Nanobody design against a DUF1273 domain-containing protein

The target is a DUF1273 domain-containing protein from Anaeromassilibacillus: MRAGQKGHYKNCCFMGHRDAPDGLYPLLRKEVERHILQCGVNRFFVGTYGNFDRMAASVLGEIKARYPHIRFYQMLAYPPEQEWMELPPGCERAVYPKKLARVPEKAAIPVLNRMVVDASDYVIAYVYRVSNGAYQTWKYARLREQRGLLCINNLAEF

The starting nanobody, numbered sequentially and not by an antibody scheme: EVQLVESGGGLVQAGESLRLSCAASGSTDLILATGWYRQPPGKQREGVAAILIGDRLNYAESVKGRFAISKANAKNTVYLQMNSLRPEDTAVYYCKVVRGRRRYWGQGTQVTVSS

This is the structural model for those sequences.
């Protein structure tokens, strides 16, 4: 299969608590690399709203030097502030799905997260609490995994 | 709805310092960014400094090394420490809050730097 065919993406997204520790970086890099090499992942969707998302963007920027065929996108629940917009190094672009303008503001993050999960074949997660804001998206992703529609690797080992 | 109250402006000599404050009240969930903007006499409003999601700090090139933005979350207050002030820093300074899809502005506080 030649590089550049648009219909042959294997997608991975990230799901983690805002307080994910910096010490996760080496494990996260290892799992990203495994997904590239063993699962054929070539497109990643990263968030912007916590330390796990920040680490994921950093890992992808670093690892893209070794795997230049991968692409990653920063997913936004709200319109970017143009004057202060800073794209993570190596990121293709920031994406704000226009349909989010039509949902209530408090629902924008959960709706985006479900859209991203729906578009993904793989999830790399760091989720250890069931009572924080990531819980509902986690439940949704788990239901899709139970149906065979995606594969989750949770770095929190549950 | 967010209400913003700015303070700390005034008249100072070149080389002196001022500290601006912006106190936020009302609905403070979903804050994506808080920052300072300024409008020099006869010019368009321009960005000065901002605190973004994840406490990332951004500065306009013209103020790097001289100005410092910080926050006190317990007081819902953002500060702009302005050191080594120059006549070119003369402007009305505005606080701006980005909450979800909405933007809120303070009334502005005058900073005048004389030579």
């Amino acid at each position: 299969m030649r590089a550049g065919q648009k219909g042959h993406y294997k997608n991975c997204c990230f799901m983690g608590h805002r307080d994910a520790p910096d010490g996760l970086y080496p494990l996260l890099r290892k799992e990203v690399e495994r997904h590239i090499l063993q699962c054929g992942v070539n497109r990643f969707f990263v968030g912007t709203y916590g330390n796990f998302d920040r680490m994921a963007a950093s890992v992808l920027g670093e690892i893209k030097a070794r795997y230049p065929h991968i692409r990653f996108y920063q997913m936004l629940a709200y319109p970017p502030e143009q004057e202060w917009m800073e794209l993570p190094p190596g990121c293709e672009r920031a994406v704000y799905p226009k349909k989010l303008a039509r949902v209530p503001e408090k629902a924008a993050i959960p709706v985006l997260n479900r859209m991203v999960v729906d578009a993904s074949d793989y999830v790399i997660a760091y989720v250890y609490r069931v009572s924080n804001g990531a819980y509902q998206t986690w439940k949704y992703a788990r239901l899709r995994e139970q149906r065979g529609l995606l594969c989750i690797n949770n770095l929190a080992e549950f | 709805e967010v209400q913003l109250v700015e303070s700390g402006g005034g008249l100072v000599q070149a080389g002196e310092s001022l500290r601006l404050s912006c106190a936020a009240s009302g609905s403070t969930d979903l804050i994506l960014a808080t920052g300072w903007y300024r409008q020099p006499p006869g010019k368009q409003r321009e960005g000065v400094a901002a605190i973004l999601i994840g406490d990332r700090l951004n500065y306009a090139e013209s103020v790097k090394g001289r100005f410092a933005i910080s926050k006190a979350n317990a007081k819902n207050t953002v500060y702009l420490q302005m050191n080594s002030l120059r006549p070119e820093d003369t402007a009305v300074y505005y606080c701006k809050v980005v909450r979800g899809r909405r933007r809120y502005w303070g009334q502005g506080t005058q900073v005048t730097v004389s030579s």

All structures and binding outcomes here are predictions from computed target–binder complexes, not measurements.

What does G100->L + R101->K do in the nanobody's CDR3? The modelled interface deteriorates. Originally, G100 only grazes the target, while R101 lies against target P79, A101 and E105 and hydrogen-bonds to the backbone of target L100 and V103. The mutant has no reliable pose, and this round cannot separate the two mutations.

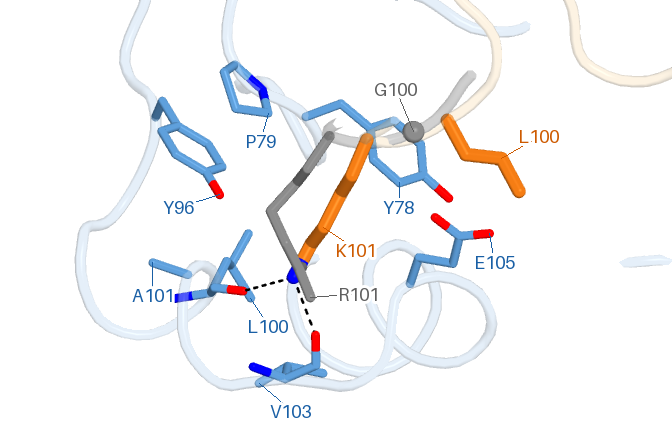
G100->L + R101->K near target P79, V103 and E105, with old side chains gray, new ones orange and target residues blue. These views use one predicted model apiece and draw its polar contacts as dashes; the text follows the consensus of the predictions, so the two can differ.

And R101->K alone? It is predicted to weaken binding, again leaving the pose uncertain. Lysine keeps the positive charge, so charge seems insufficient. Arginine's broad guanidinium group can probably reach several target backbone carbonyls in a way that a single amine cannot.

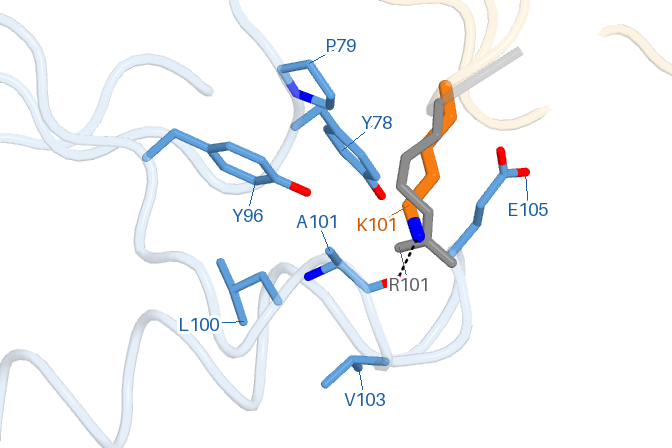
R101->K near target L100, A101, V103 and E105.

How does L52->F + K96->R + G100->P fare? It underperforms in silico. In the starting design, CDR2's L52 rests on target W84 and CDR3's K96 forms a salt bridge with target E81. Extra bulk or proline's rigidity could disturb the fit, but without a dependable model we cannot say which.

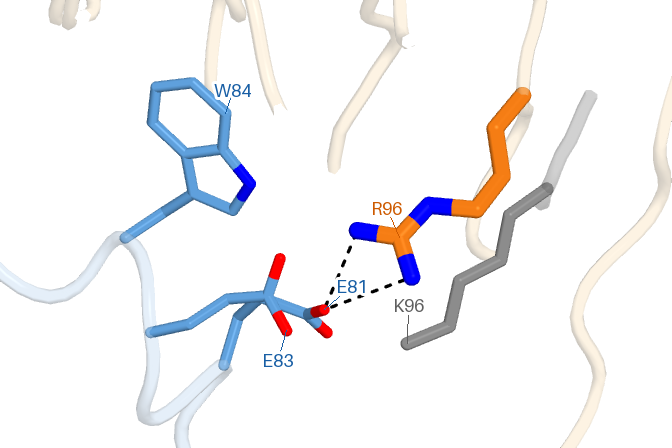
K96->R near target E81, E83 and W84.

What about D29->L + L30->I in CDR1, with I53->M in CDR2? The set is predicted to be deleterious. Beforehand, D29 brushes target K106, L30 leans on the helix carrying E105 and K106, and I53 meets target Y49. No clear pose emerges afterward, so the cause stays open.

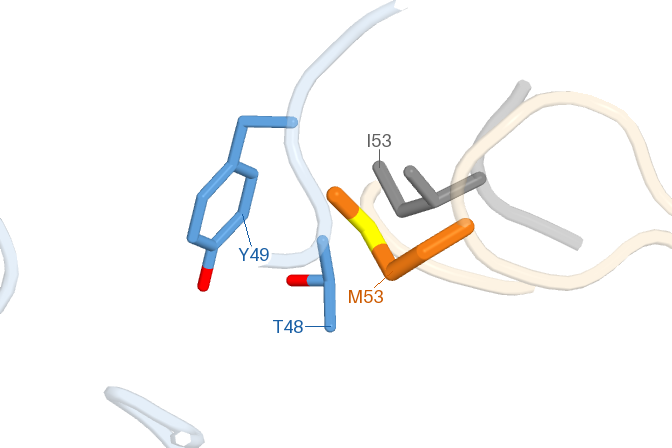
I53->M near target T48 and Y49.

What follows from L32->Y + R56->V? Predicted binding weakens sharply. The pair enlarges a CDR1 residue lying against target Y78 and removes CDR2's salt bridge to target E86. Either could matter, and the mutant cannot be placed with confidence. The starting design is still the current lead.

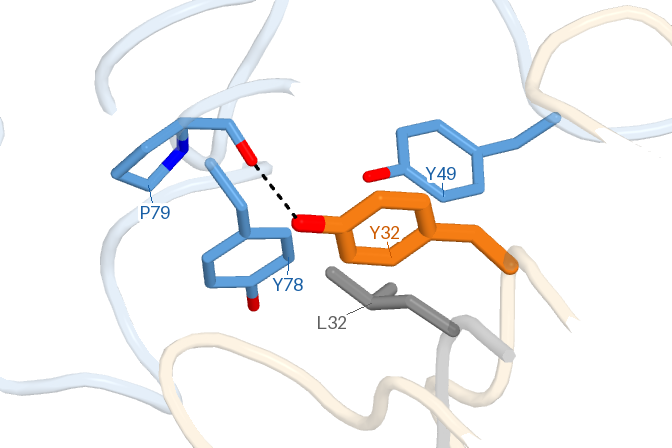
L32->Y near target Y49, Y78 and P79.

What happens with G100->M? The modelled interface improves, and this becomes the current lead. Where glycine offered almost no contact, methionine settles against target Y78, E105 and K106. Its flexible, nonpolar chain plausibly fills the space between loop and helix, outweighing the loss of binder L30's contact with E105.

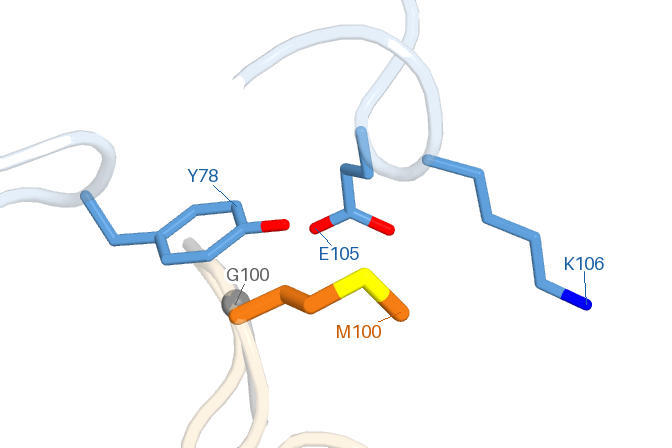
G100->M near target Y78, E105 and K106.

How does CDR2 take I53->P + R56->I + N58->T? The combination is predicted to be neutral and is not kept. P53 trades target Y49 for T48 and a backbone hydrogen bond to Q74, while I56 covers target E86, L87 and P88. However, T58 lacks asparagine's hydrogen bond to E86, and binder Y37 and R101 lose packing on target W84 and P79, respectively. Gains and losses may cancel.

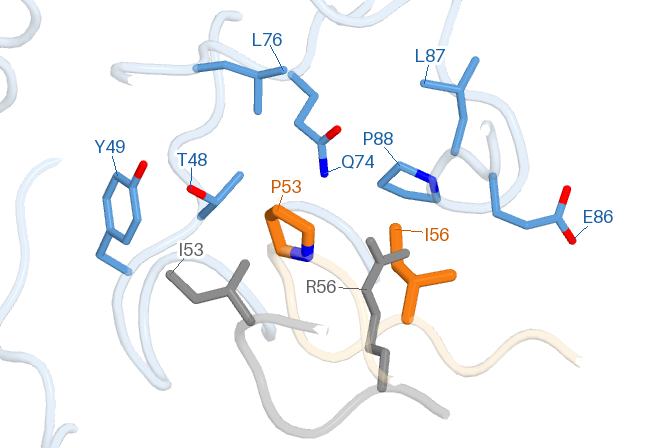
I53->P + R56->I near target T48, Q74, E86 and P88.

What does L32->F bring to CDR1? It is expected to reduce affinity. Phenylalanine keeps target Y78 and adds Y49, yet the binder's framework residue Y37 stops packing against target W84. The large ring may shift the nanobody at the expense of another part of the interface.

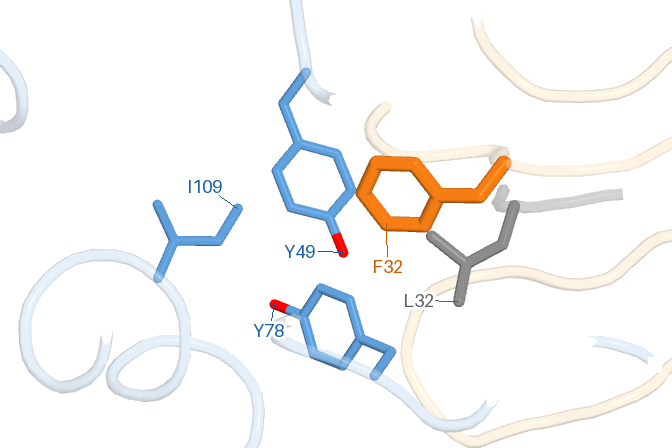
L32->F near target Y49, Y78 and I109.

Where does A33->F + V98->A + R102->H take us? It outperforms in silico, and all three mutations enter the current lead. CDR1's position 33, previously without a steady partner, now presses a ring against target E81 and W84. In CDR3, A98 largely withdraws from E81, and H102 exchanges a salt bridge to target E105 for a hydrogen bond. The smaller residue at 98 may make room for the ring, though the credit belongs to the set.

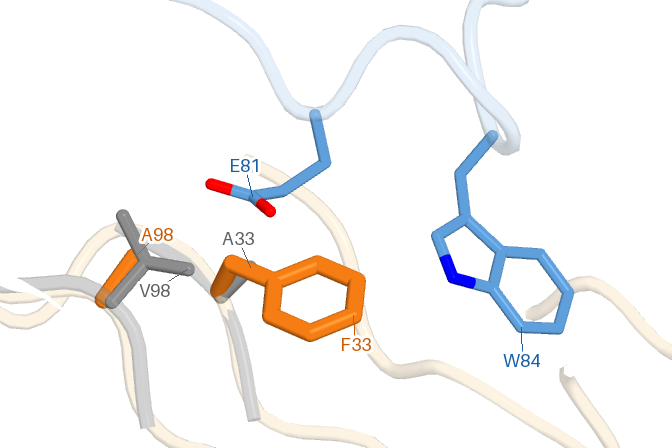
A33->F + V98->A near target E81 and W84.

What is the effect of A50->S in CDR2? It is predicted to weaken binding. Both residues contact target W84, and the small shifts elsewhere offer no clear explanation. Perhaps burying a hydroxyl beside tryptophan costs hydration without a hydrogen bond in return.

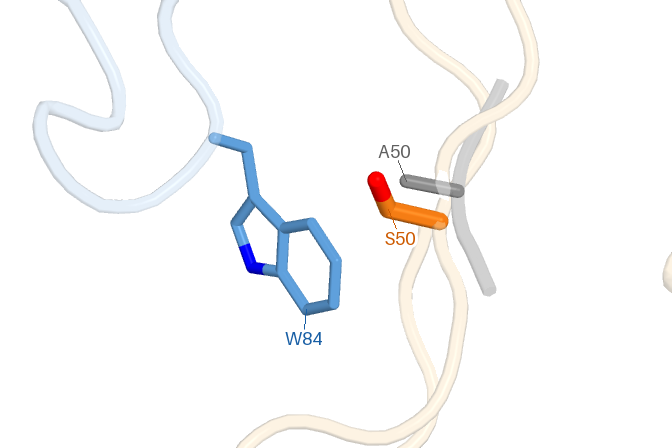
A50->S beside target W84.

What about A98->P in CDR3? The modelled interface deteriorates severely, and no trustworthy pose remains. Alanine scarcely contacts target E81, so lost side-chain contact is an unlikely cause. Proline restricts the backbone and removes its amide hydrogen, which may distort the base of the loop.

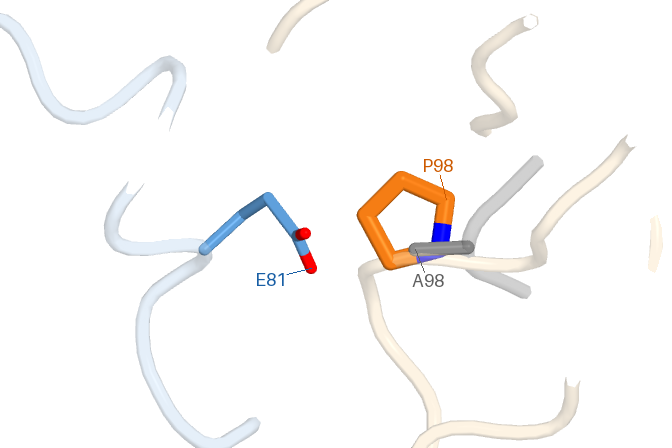
A98->P near target E81.

And A98->F at the same position? It is expected to reduce affinity greatly. The ring reaches target P79 and P80, but binder R101 loses its packing on P79 and its salt bridge to E105, and binder R103 loses its hydrogen bond to P79's backbone. The added bulk seems to displace more valuable contacts.

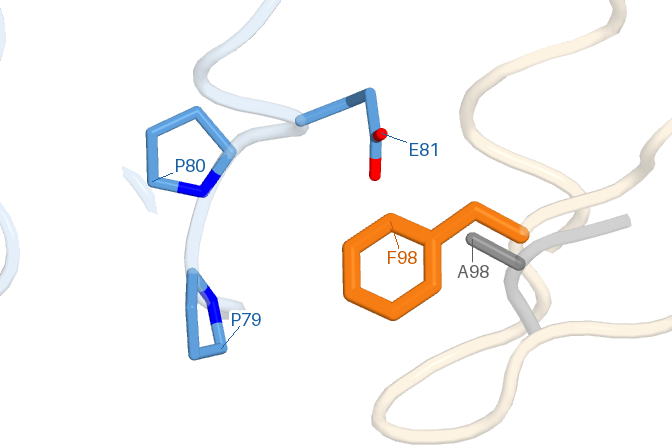
A98->F near target P79, P80 and E81.

How does CDR3 respond to M100->R + R103->Y? The pair underperforms by a wide margin in silico. R100 retains methionine's partners and hydrogen-bonds to target Y78. Y103 hydrogen-bonds to target E81 but gives up the salt bridge there and the bond to P79's backbone. Binder L32 and R101 also lose contacts, so the damage may spread beyond either mutation.

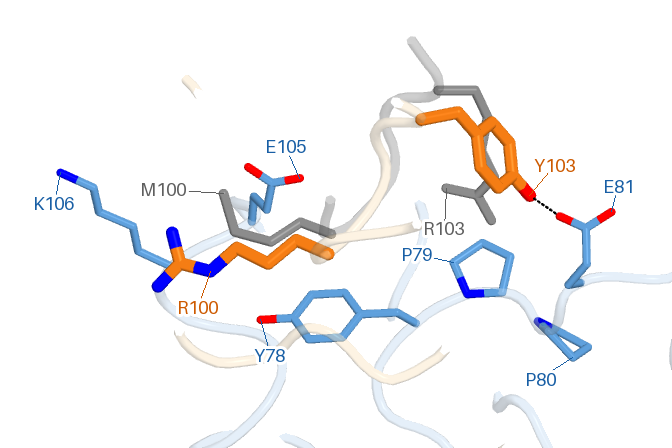
M100->R + R103->Y near target Y78, P79, E81 and E105.

What comes of L30->N + F33->I + I53->D? It is predicted to be strongly deleterious. N30 finds no stable partner, I33 still contacts target E81 and W84, and D53 all but leaves target T48. Binder Y37 and R101 lose hydrogen bonds to target E83 and E105, respectively. Both the missing ring and the new charge are suspects.

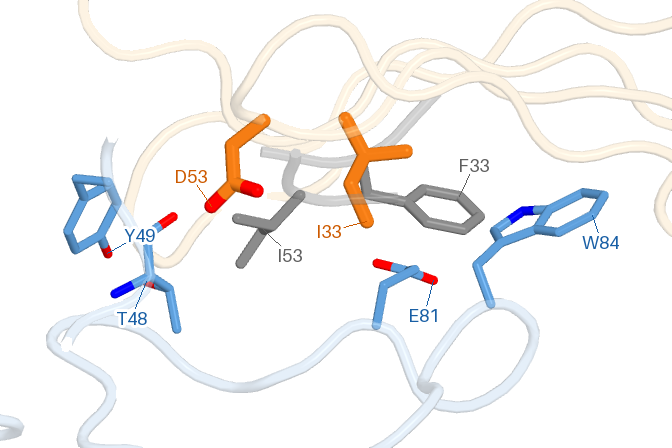
F33->I + I53->D near target T48, Y49, E81 and W84.

What does R103->K do by itself? The modelled interface deteriorates. Lysine preserves the salt bridge to target E81, but neither the packing against it nor the hydrogen bond to P79's backbone. As at binder position 101, arginine appears to supply geometry as well as charge.

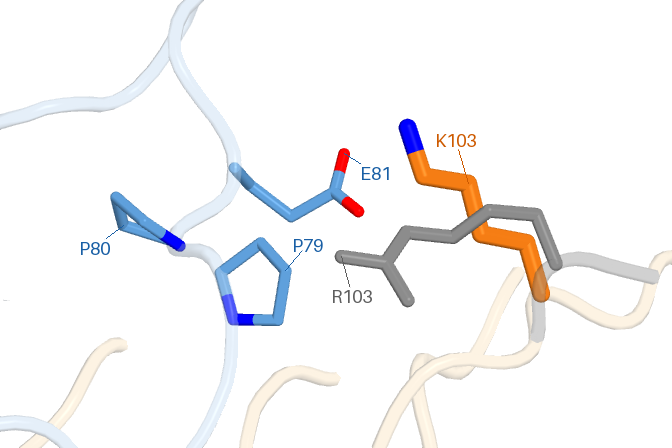
R103->K near target P79, P80 and E81.

What if I53->P + R56->I is made with N58 left in place? It is expected to enhance affinity, and the pair joins the current lead. P53 keeps target T48 and adds a backbone hydrogen bond to Q74, on a target strand. I56 swaps the E86 salt bridge for packing along target E86, L87 and P88, which may be worth more than an exposed ion pair. Other positions have changed since the neutral triple mutant, so N58->T cannot be singled out for that result.

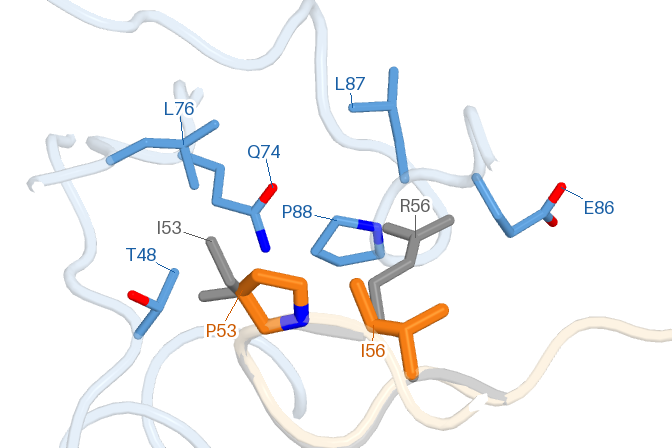
I53->P + R56->I near target T48, Q74, E86 and P88, with the old binder overlaid on the new pose.

How does L32->H fare in CDR1? It is predicted to be beneficial and is carried forward. Histidine stays against target Y78 and releases Y49, while binder P53 gains target L76. Since phenylalanine underperformed here in an earlier lead, a ring alone seems insufficient. A smaller, more polar one may let the neighboring loop settle better.

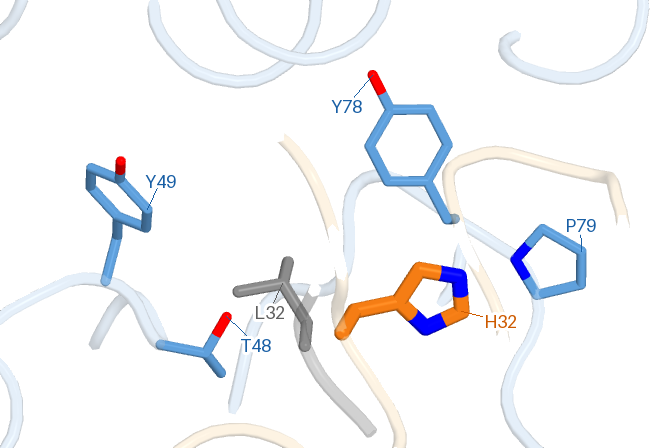
L32->H near target T48, Y49, Y78 and P79.

And what of H32->L + F33->A? Predicted binding weakens drastically. L32 regains target Y49, but A33 loses W84 and hardly reaches E81. Binder P53 lets go of target Q74 and L76, and binder L52 of E86. Leucine at 32 served in the previous lead, so the size of the drop suggests that F33 matters, probably by holding CDR2 in position too.

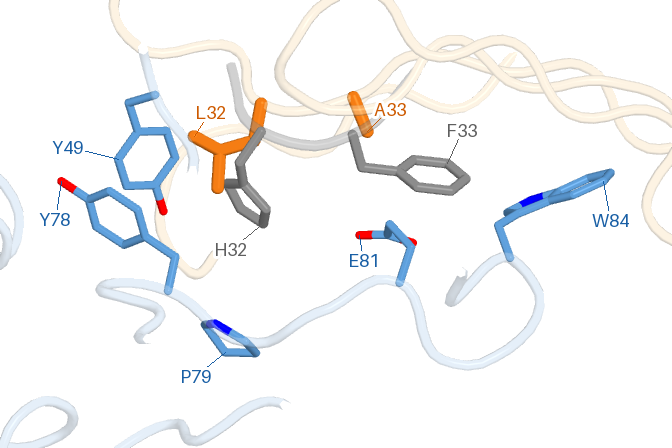
H32->L + F33->A near target Y49, Y78, E81 and W84.

The best design overall carries L32->H + A33->F + I53->P + R56->I + V98->A + G100->M + R102->H. It far outperforms the start in silico and has a confidently modelled interface: EVQLVESGGGLVQAGESLRLSCAASGSTDLIHFTGWYRQPPGKQREGVAAILPGDILNYAESVKGRFAISKANAKNTVYLQMNSLRPEDTAVYYCKVARMRHRYWGQGTQVTVSS

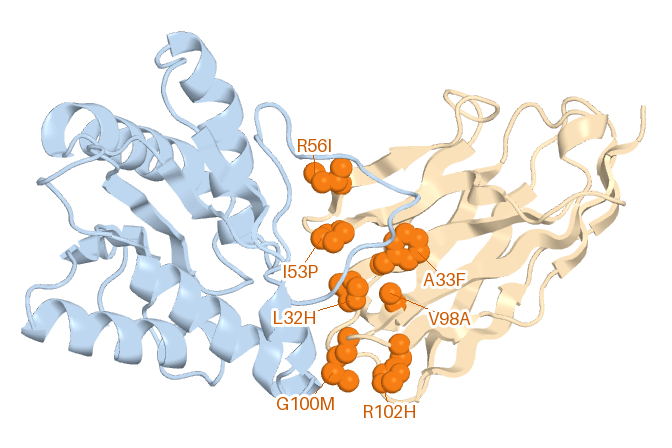
The final complex, with the target pale blue, the binder pale orange and side chains that differ from the start shown as orange spheres.

What, then, does this target want from a binder? The predictions favor surrounding target W84 with the binder's F33, Y37, A50, L52 and N58, with a ring at 33 and a small nonpolar residue at 50. The acidic target residues E81 and E83 pair with binder K96. Binder positions 101 and 103 favor arginine, which reaches the target backbone while contacting E105 and E81, respectively.

Around target Y78 and the E105–K106 helix, the models prefer a flexible methionine at binder position 100 and a compact histidine at 32, with H102 hydrogen-bonding to E105. In CDR2, they favor proline at 53 together with isoleucine at 56, facing target T48, Q74 and L76 and the E86–P88 loop.

The predictions argue against lysine at binder positions 101 or 103, serine at 50, phenylalanine at 32, alanine at 33, and proline or a bulky ring at 98. Added contacts seem to help only when the rest of this network stays in place.